# Side-chain swaps in a minibinder against a ClpP-related head maturation protease

The binder covered a surface of a bacterial ClpP-related head maturation protease formed by a glycine-rich loop, several neighboring loops and the helices beside them. All structures were predicted, and every change in binding was a model's assessment of those structures rather than a measurement.

Target sequence: LYDLFGDDYASPKSVSDLINKANGDDLSVEINSGGGIVDAGSEIYTMLRAYNGPVNVNVVGVAYSAASLIAMAGDVVAVSPAGMMMIHNVSSGQMGDYHDMQNAADSLKKSNIAIANAYMAKTGLSQTEILDLMDSTYWLDPQTAIEKGFADKMMFDNAEKPGKMI

Starting 89-residue minibinder: HRDEEEIAEEAVDLLDEASIEGYILGFEDLDKEELKENLVELLEEYKESVEEVEELIEELKEAMKNGDKEEAQEIAFKLLGKIPGVQYI

Predicted complex (target, then binder):
């Protein structure tokens, strides 16, 4: 089974290929990414949420922004003790007159609402709470991520039993 | 001496490379001709942006050459923010 790293699987296409190979088996998603394109994050989130099998997410470095959105698709989300997560608002550039700027602002607000649904589904926090956190650019150390429901556990909490000595 | 079309093409190609190498998610799947056209329009309208985009291109190249992932990601997001109509997070 394939792991999803930001280095190797940075697109909806590569995630689709991995999902097809996994064919219902346990899927391990390893995240270390600062984010990217909203539509790509949303599509990857949808693919993982729709996957017919367990999705295990490990934040092995950072899961910022679009990467934290993708992490919300995990049935189990584990965060490295040295890791970090972050959520914030969608951004874009825009050109044009005031009508174009108003349309862009409205679109960004609606995109934030859509993204917030993913955070709400994982954390159980209200829409207002999630939108307020996104508005502040909220940094999540591993313990805070667990306490607020963005992660389920710390990585390495299930330490291997010591091997039998000979 | 570079015109706005060459600068926009280089910016989009560099962001495509950054996406393929994992510095940003999902840029490689976008309609790059549309993004180039949008950036050309901005650069032709706002000449001050030409120098800013050129500096970001050189900074991103250097950060990627050095393998400085955090710096390359930061610069790539700044360059993304120059392209009209692209939503990123």
């Amino acid at each position: 089974l394939y792991d999803l790293f930001g280095d190797d699987y940075a697109s909806p296409k590569s995630v689709s290929d991995l999902i097809n190979k996994a064919n219902g088996d346990d899927l391990s998603v390893e995240i270390n990414s600062g984010g990217g394109i909203v539509d790509a994050g949303s599509e990857i989130y949808t693919m993982l949420r729709a996957y017919n099998g367990p999705v295990n997410v490990n934040v092995v470095g950072v899961a910022y922004s679009a990467a934290s959105l993708i992490a919300m698709a995990g049935d189990v989300v584990a965060v490295s003790p040295a890791g970090m997560m972050m959520i914030h608002n969608v951004s874009s550039g825009q050109m044009g007159d005031y009508h174009d700027m108003q349309n862009a602002a409205d679109s960004l607000k609606k995109s934030n609402i859509a993204i917030a649904n993913a955070y709400m589904a994982k954390t159980g926090l209200s829409q207002t709470e999630i939108l307020d956190l996104m508005d502040s650019t909220y940094w999540l150390d591993p313990q805070t991520a667990i306490e607020k429901g963005f992660a389920d556990k710390m990585m390495f909490d299930n330490a291997e039993k010591p091997g039998k000595m000979i | 001496h570079r015109d706005e079309e060459e600068i926009a093409e280089e910016a989009v190609d560099l962001l495509d490379e950054a996406s393929i190498e994992g510095y940003i998610l999902g840029f490689e799947d976008l309609d790059k001709e549309e993004l180039k056209e949008n950036l050309v329009e901005l650069l032709e309208e706002y000449k001050e942006s030409v120098e800013e985009v050129e500096e970001l291109i050189e900074e991103l190249k250097e950060a990627m050459k050095n393998g400085d992932k955090e710096e390359a990601q930061e610069i790539a997001f700044k360059l993304l923010g120059k392209i009209p109509g692209v939503q990123y997070i």

Each step applied one or more swaps to the binder and compared the result with the parent, the best design up to that point.

## 1. L25Y/D29I

Binder Leu25, in a loop, formed backbone hydrogen bonds with target Gly35 and Ile37, while nearby Asp29 only grazed target Ser11 and Pro12. With both replaced, the design ranked worse.

Tyr25 kept the backbone bonds and reached target Phe5, Ala10, Ala40, Ile44 and Ile70. Ile29 met target Pro12, Ile37, Asp39 and Ala40, but binder Phe27 lost contact with Ile37. The added bulk may have displaced the loop, although neither swap could be blamed individually.

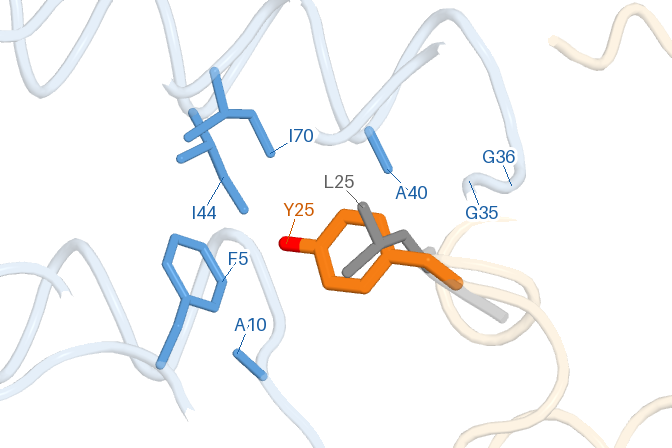
L25Y is shown with the old side chain in gray, the new one in orange and target residues, including Phe5, Ala10, Ile44 and Ile70, in blue. In every panel, a dashed line is a polar contact in that particular model; the description keeps to bonds found in a majority of the models.

## 2. F77E

Phe77, in the binder's fourth helix, lay across target Gly34, Gly35 and Gly36. The predicted effect of glutamate here was neutral, and the parent was kept.

Glu77 only brushed Gly34, but binder Gln73 now rested against that glycine and hydrogen-bonded to its backbone. Either this compensated for the ring or the ring had contributed little.

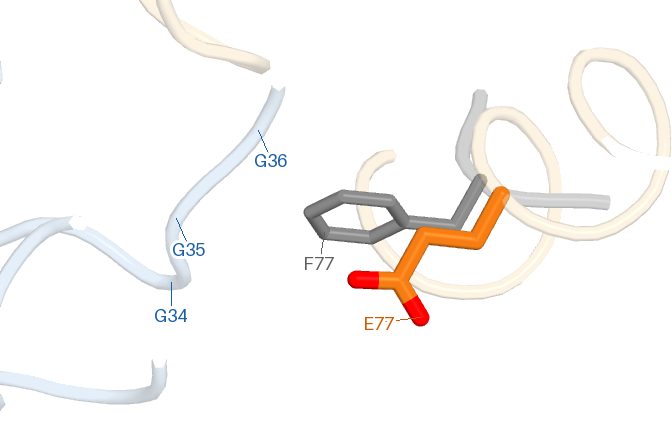
F77E is shown beside target Gly34, Gly35 and Gly36.

## 3. E21Q/L25K

Glu21, in the binder's first helix, had marginal contact with target Asp7, and Leu25 was backbone-bonded to the glycine-rich loop. The double swap had a large negative predicted effect.

Gln21 gained a backbone hydrogen bond to target Gly6. Lys25 retained its backbone bonds and lay against target Gly35. Placing a charge in largely nonpolar surroundings was a plausible cost, but the lysine was not tested alone.

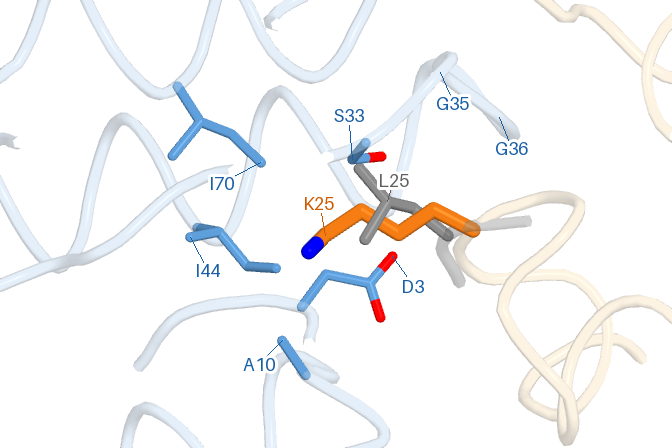
L25K is shown near target Asp3, Ser33, Gly35, Ile44 and Ile70.

## 4. L25M/F77N

Both old binder residues engaged the target's glycine-rich loop, Leu25 through its backbone and Phe77 through its ring. This variant ranked worse than the parent.

Met25 kept the backbone bonds and touched target Gly35, Gly36 and Ile70. Asn77 had no stable target contact, though binder Gln73 settled against Gly34. Since the ring had been dispensable in step 2, the flexible methionine was a suspect, but asparagine could also have been responsible.

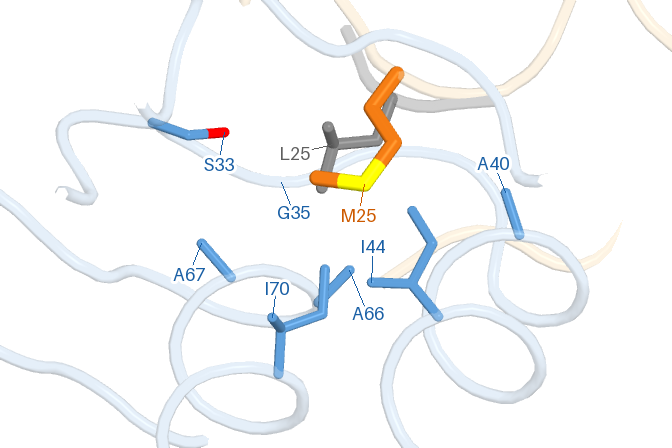
L25M is shown among target Gly35, Ala40, Ala66, Ala67 and Ile70.

## 5. L25Y/F77S

The same two binder residues, Leu25 with its backbone bonds and Phe77 over the target glycines, became tyrosine and serine. The predicted effect was negative.

Tyr25 held the backbone bonds, contacted target Ala10, Ser33 and Ile70, and hydrogen-bonded to Ser33. Ser77 made no lasting contact, and binder Ile89 traded target Asn89 for Ile115. Both tyrosine-bearing designs had now fallen behind, suggesting that the ring fitted poorly at position 25, although each carried a second swap.

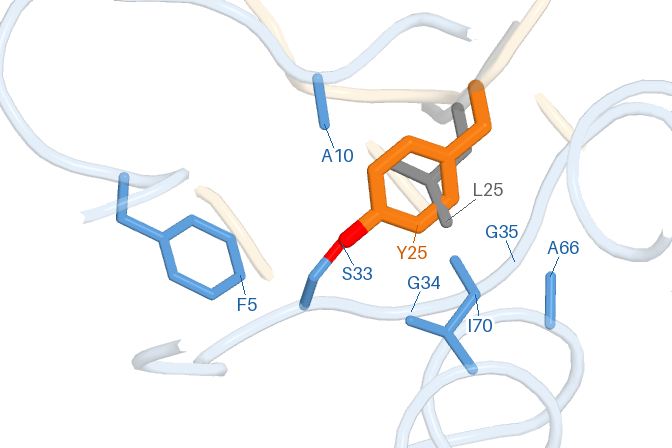
L25Y is shown with target Phe5, Ala10, Ser33, Gly35 and Ile70.

## 6. E28P

Binder loop residue Glu28 made only glancing contact with target Ser11. Proline left the ranking essentially unchanged.

Pro28 leaned against target Tyr9, while binder Phe27 lost target Ile37. One nonpolar contact may simply have offset the other.

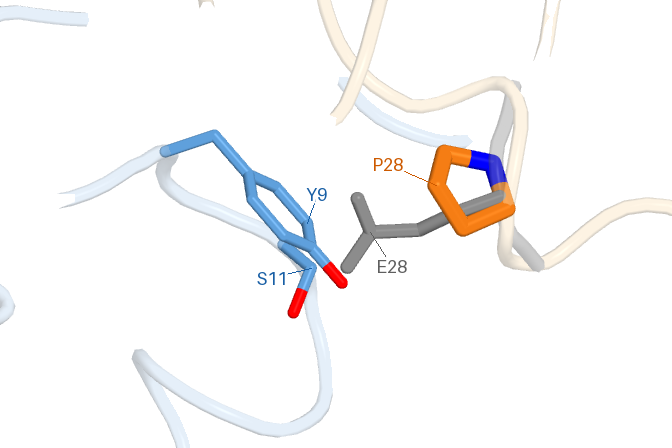
E28P is shown next to target Tyr9 and Ser11.

## 7. E41V

Glu41, in the binder's second helix, rested against target Met95. The valine variant ranked level with the parent.

Val41 preserved that contact, while binder Glu45 lost its own with Met95. The methionine apparently accepted either glutamate's aliphatic stem or a small hydrophobic group.

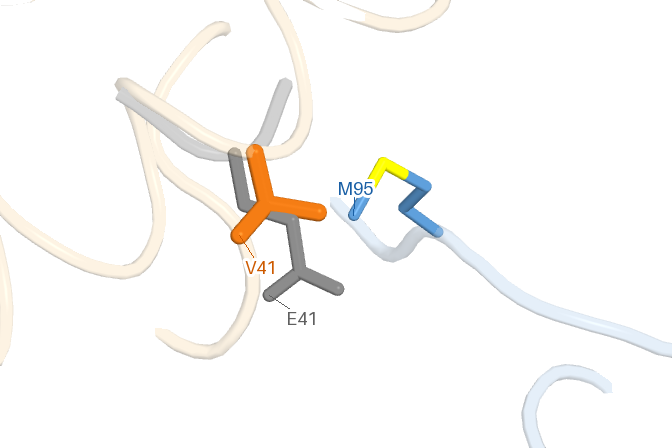
E41V is shown beside target Met95.

## 8. I24A/L30F

In the binder loop, Ile24 skimmed target Gly35 and Leu30 sat against target Ile37. After these swaps the design ranked far worse.

Ala24 remained marginal and Phe30 still touched Ile37. Binder Leu25 and Asp29 gained target Phe5 and Pro12, respectively, but Asp29 also approached the like-charged target Glu43. Binder Leu80 lost Ile37, and Glu45 lost Met95. The spread of changes suggested a shifted binder, which either swap could have caused.

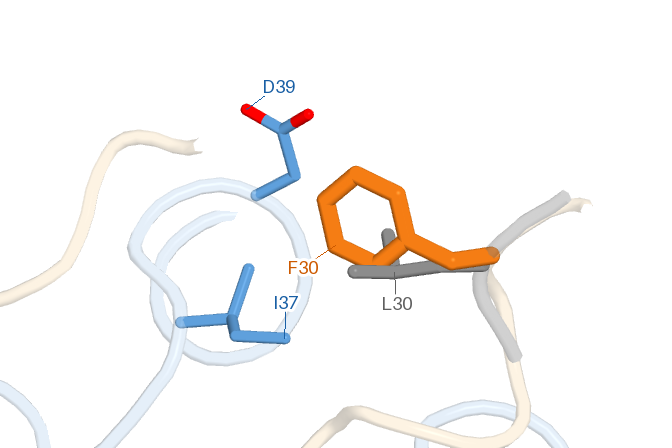
L30F is shown with target Ile37 and Asp39.

## 9. L80F

Leu80, in the binder's fourth helix, was another partner of target Ile37. Enlarging it to phenylalanine had a negative predicted effect.

Phe80 kept the contact and binder Glu28 gained target Tyr9, but binder Phe27 lost Ile37. The side chains clustered around Ile37 probably suited leucine's shape better than a ring.

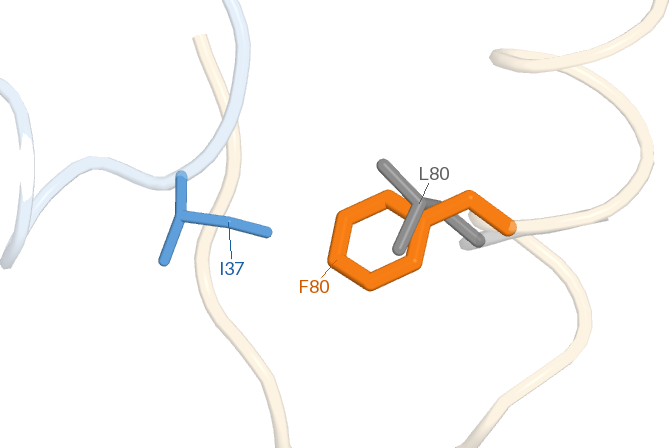
L80F is shown against target Ile37.

## 10. L25I/I89F

Binder Leu25 was backbone-bonded to target Gly35 and Ile37. The binder's C-terminal Ile89 formed backbone hydrogen bonds with target Gly36 and Ala66, in a pocket lined by target Val38, Ser65, Ala66, His88, Asn89 and Val90. The pair of swaps ranked better, and this design became the parent.

Both residues kept their backbone bonds. Ile25 added contacts with target Gly35 and Ala67, and Phe89 gave up target Asn89 while reaching Leu69 and Ile115. Binder Glu28 also gained target Tyr9, and binder Tyr88 gained Ile37. Fuller nonpolar packing was the likely explanation, but the credit could not be divided between the swaps.

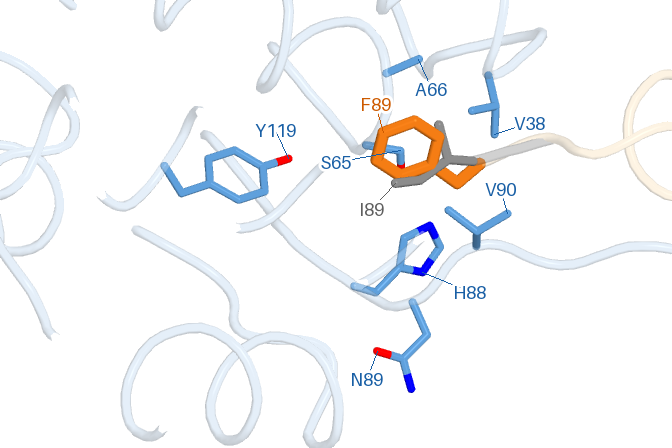
I89F is shown among target Val38, Ser65, Ala66, His88, Val90 and Tyr119.

## 11. F89W

Binder Phe89 occupied the target pocket as far as Leu69 and Ile115, with backbone bonds to Gly36 and Ala66. For tryptophan, the predicted effect was strongly negative.

Trp89 touched the same residues and hydrogen-bonded to the backbone of target His88, but lost the backbone bond to Ala66. Binder Tyr88 also left target Ile37. The indole was probably too large to enter without pulling the terminal backbone out of position.

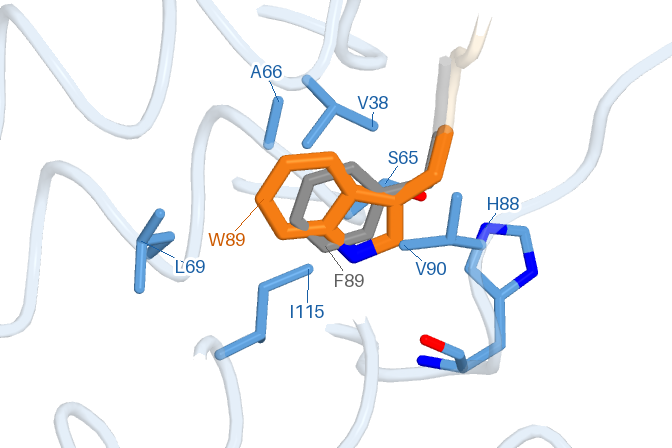
F89W is shown with target Val38, Ala66, Leu69, His88 and Ile115.

## 12. Q73N

Gln73, in the binder's fourth helix, was in faint contact with target Ser33 and Gly34. Shortening it to asparagine had a positive predicted effect, and the swap was carried forward.

Asn73 fitted against Gly34, while binder Tyr88 lost target Ile37. The shorter amide may have sat more neatly on the exposed glycine backbone, though the contacts explained the gain only partly.

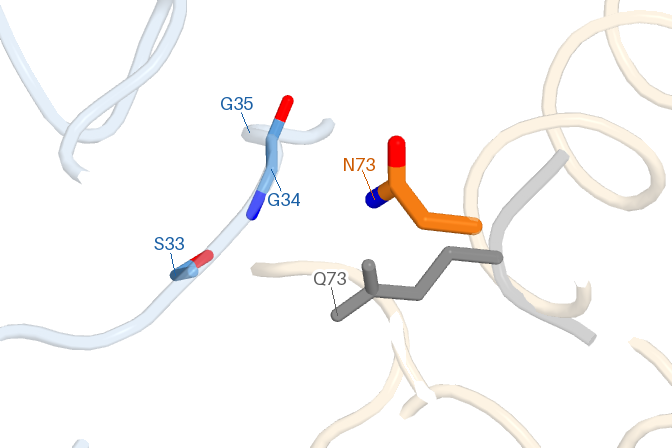
Q73N is shown beside target Ser33, Gly34 and Gly35.

## 13. F77L

In the new parent, binder Phe77 still covered target Gly34 through Gly36. The leucine variant ranked about the same and was not adopted.

Leu77 only skimmed Gly34 and Gly36, with no compensating contact elsewhere. Together with step 2, this suggested that the ring added little to predicted binding.

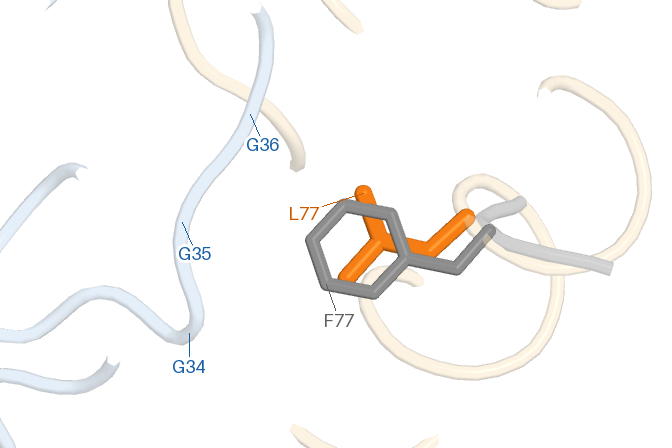
F77L is shown over target Gly34, Gly35 and Gly36.

## 14. Y23R/E45D

Binder loop residue Tyr23 lightly touched target Gly35, and Glu45, in the second helix, lay against target Met95. The combined predicted effect was negative.

Arg23 formed a salt bridge with target Asp8 and a backbone hydrogen bond to Ser33, and Asp45 kept Met95. Binder Ile25 gained target Ala40 and Ala66, and binder Gly26 bonded to the backbone of Ala10. However, binder Phe27 and Leu80 both lost target Ile37, and Asn73 lost Gly34. These losses may have outweighed the new polar bonds.

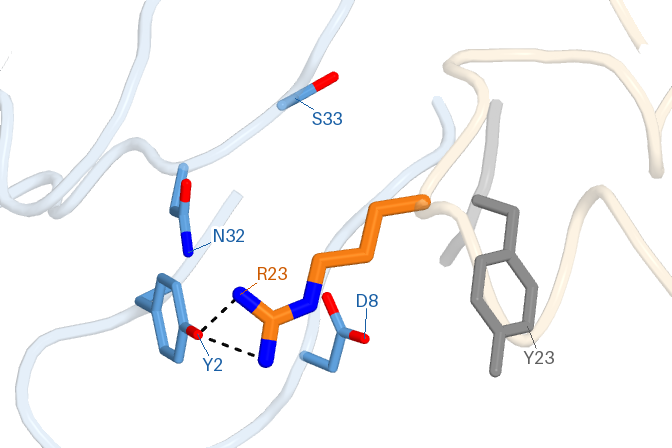
Y23R is shown near target Tyr2, Asp8, Asn32 and Ser33.

## 15. L80M/V86D

Binder Leu80 pressed against target Ile37, and Val86, in the C-terminal loop, grazed Ile37 and target Ser91 through Gly93. The resulting design ranked worse.

Met80 retained only slight contact with Ile37, and Asp86 had none. Binder Tyr88 regained Ile37, while Glu28 lost target Tyr9. Looser packing around Ile37 or the new charge nearby could each have accounted for the decline.

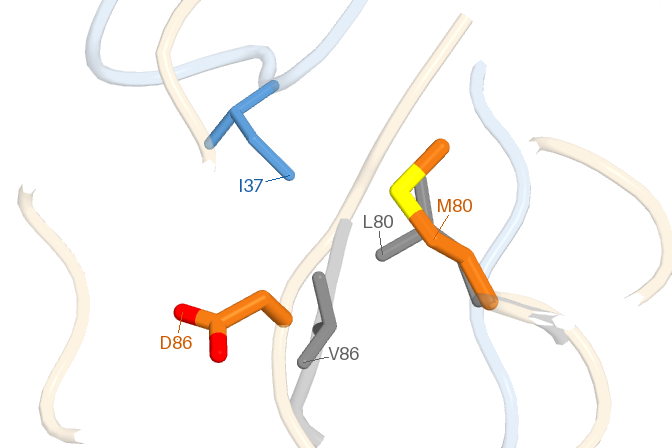
V86D and L80M are shown with target Ile37.

## 16. I20K/F77L

Ile20, in the binder's first helix, contacted target Tyr9, and Phe77 spanned the three target glycines. Swapping both made no appreciable difference to the ranking.

Lys20 had no persistent contact, and Leu77 again only skimmed the glycines. Binder Glu28 gained a contact and hydrogen bond with target Ser11. Because F77L alone had been neutral, the Ile20 contact also appeared expendable.

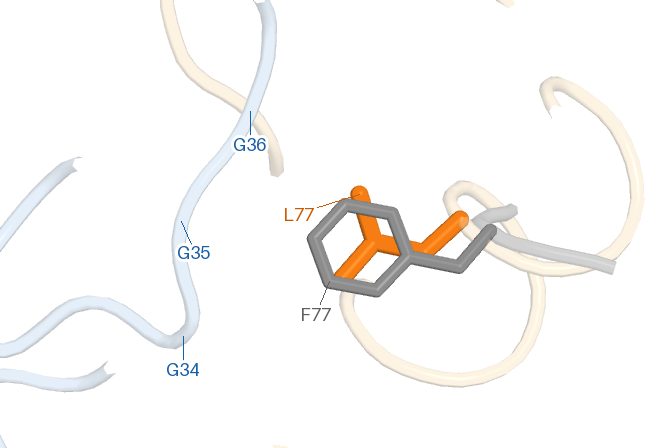
F77L is shown alongside target Gly34, Gly35 and Gly36.

## 17. L42N/E44K

In the binder's second helix, Leu42 now only brushed target Met95, and Glu44 had no regular target partner. The predicted effect was neutral.

Asn42 stayed marginal and Lys44 remained out of contact. Binder Gly26 gained a backbone bond to target Ala10, Glu28 moved from target Tyr9 to Ser11, and Phe77 lost Gly34. Both swapped positions were probably too peripheral to matter much.

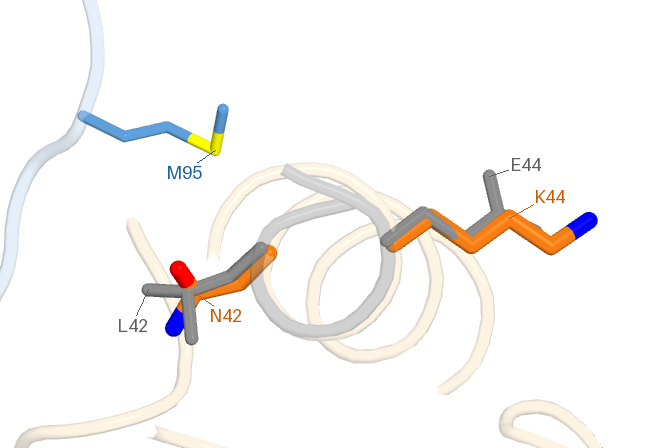
L42N and E44K are shown near target Met95.

## Final design and target preferences

The best design was that of step 12, carrying L25I/Q73N/I89F. It ranked far better than the starting design, and its interface was predicted with confidence.

Final sequence: HRDEEEIAEEAVDLLDEASIEGYIIGFEDLDKEELKENLVELLEEYKESVEEVEELIEELKEAMKNGDKEEANEIAFKLLGKIPGVQYF

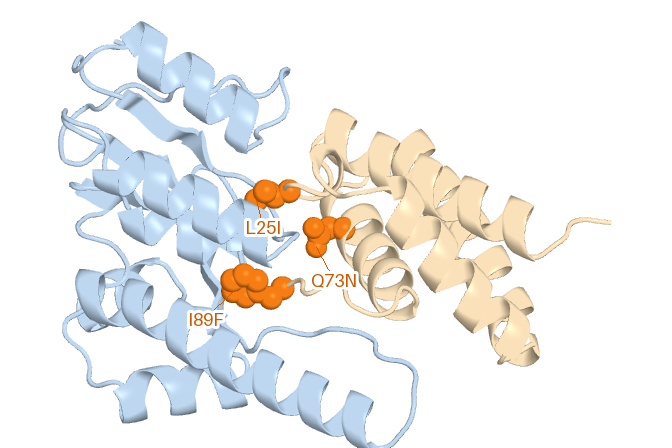
The final complex is shown with the target in pale blue, the binder in pale orange and the side chains that differ from the start as orange spheres.

The predictions favored an interface anchored by two binder loops. At the C-terminus, binder Gly85, Gln87, Tyr88 and Phe89 formed backbone hydrogen bonds with target Gly93, Val38, Ser91 and Gly36/Ala66, respectively, and Gln87 also bonded to target Ser107 and Ser111. Position 89 suited a hydrophobic side chain up to the size of phenylalanine, but not tryptophan. In the other loop, position 25 was backbone-bonded to target Gly35 and Ile37. Compact, branched isoleucine appeared in the best design, whereas tyrosine, methionine and lysine appeared only in poorer ones, always alongside another swap.

Around these anchors, the predictions favored retaining binder Phe27, Leu30 and Leu80 against target Ile37, and a short amide at position 73 against target Gly34. Binder positions 20, 28, 41, 42, 44 and 77 tolerated at least some replacements. The changes to avoid were extra bulk around target Ile37, an oversized terminal ring, and new peripheral contacts gained at the expense of the central packing.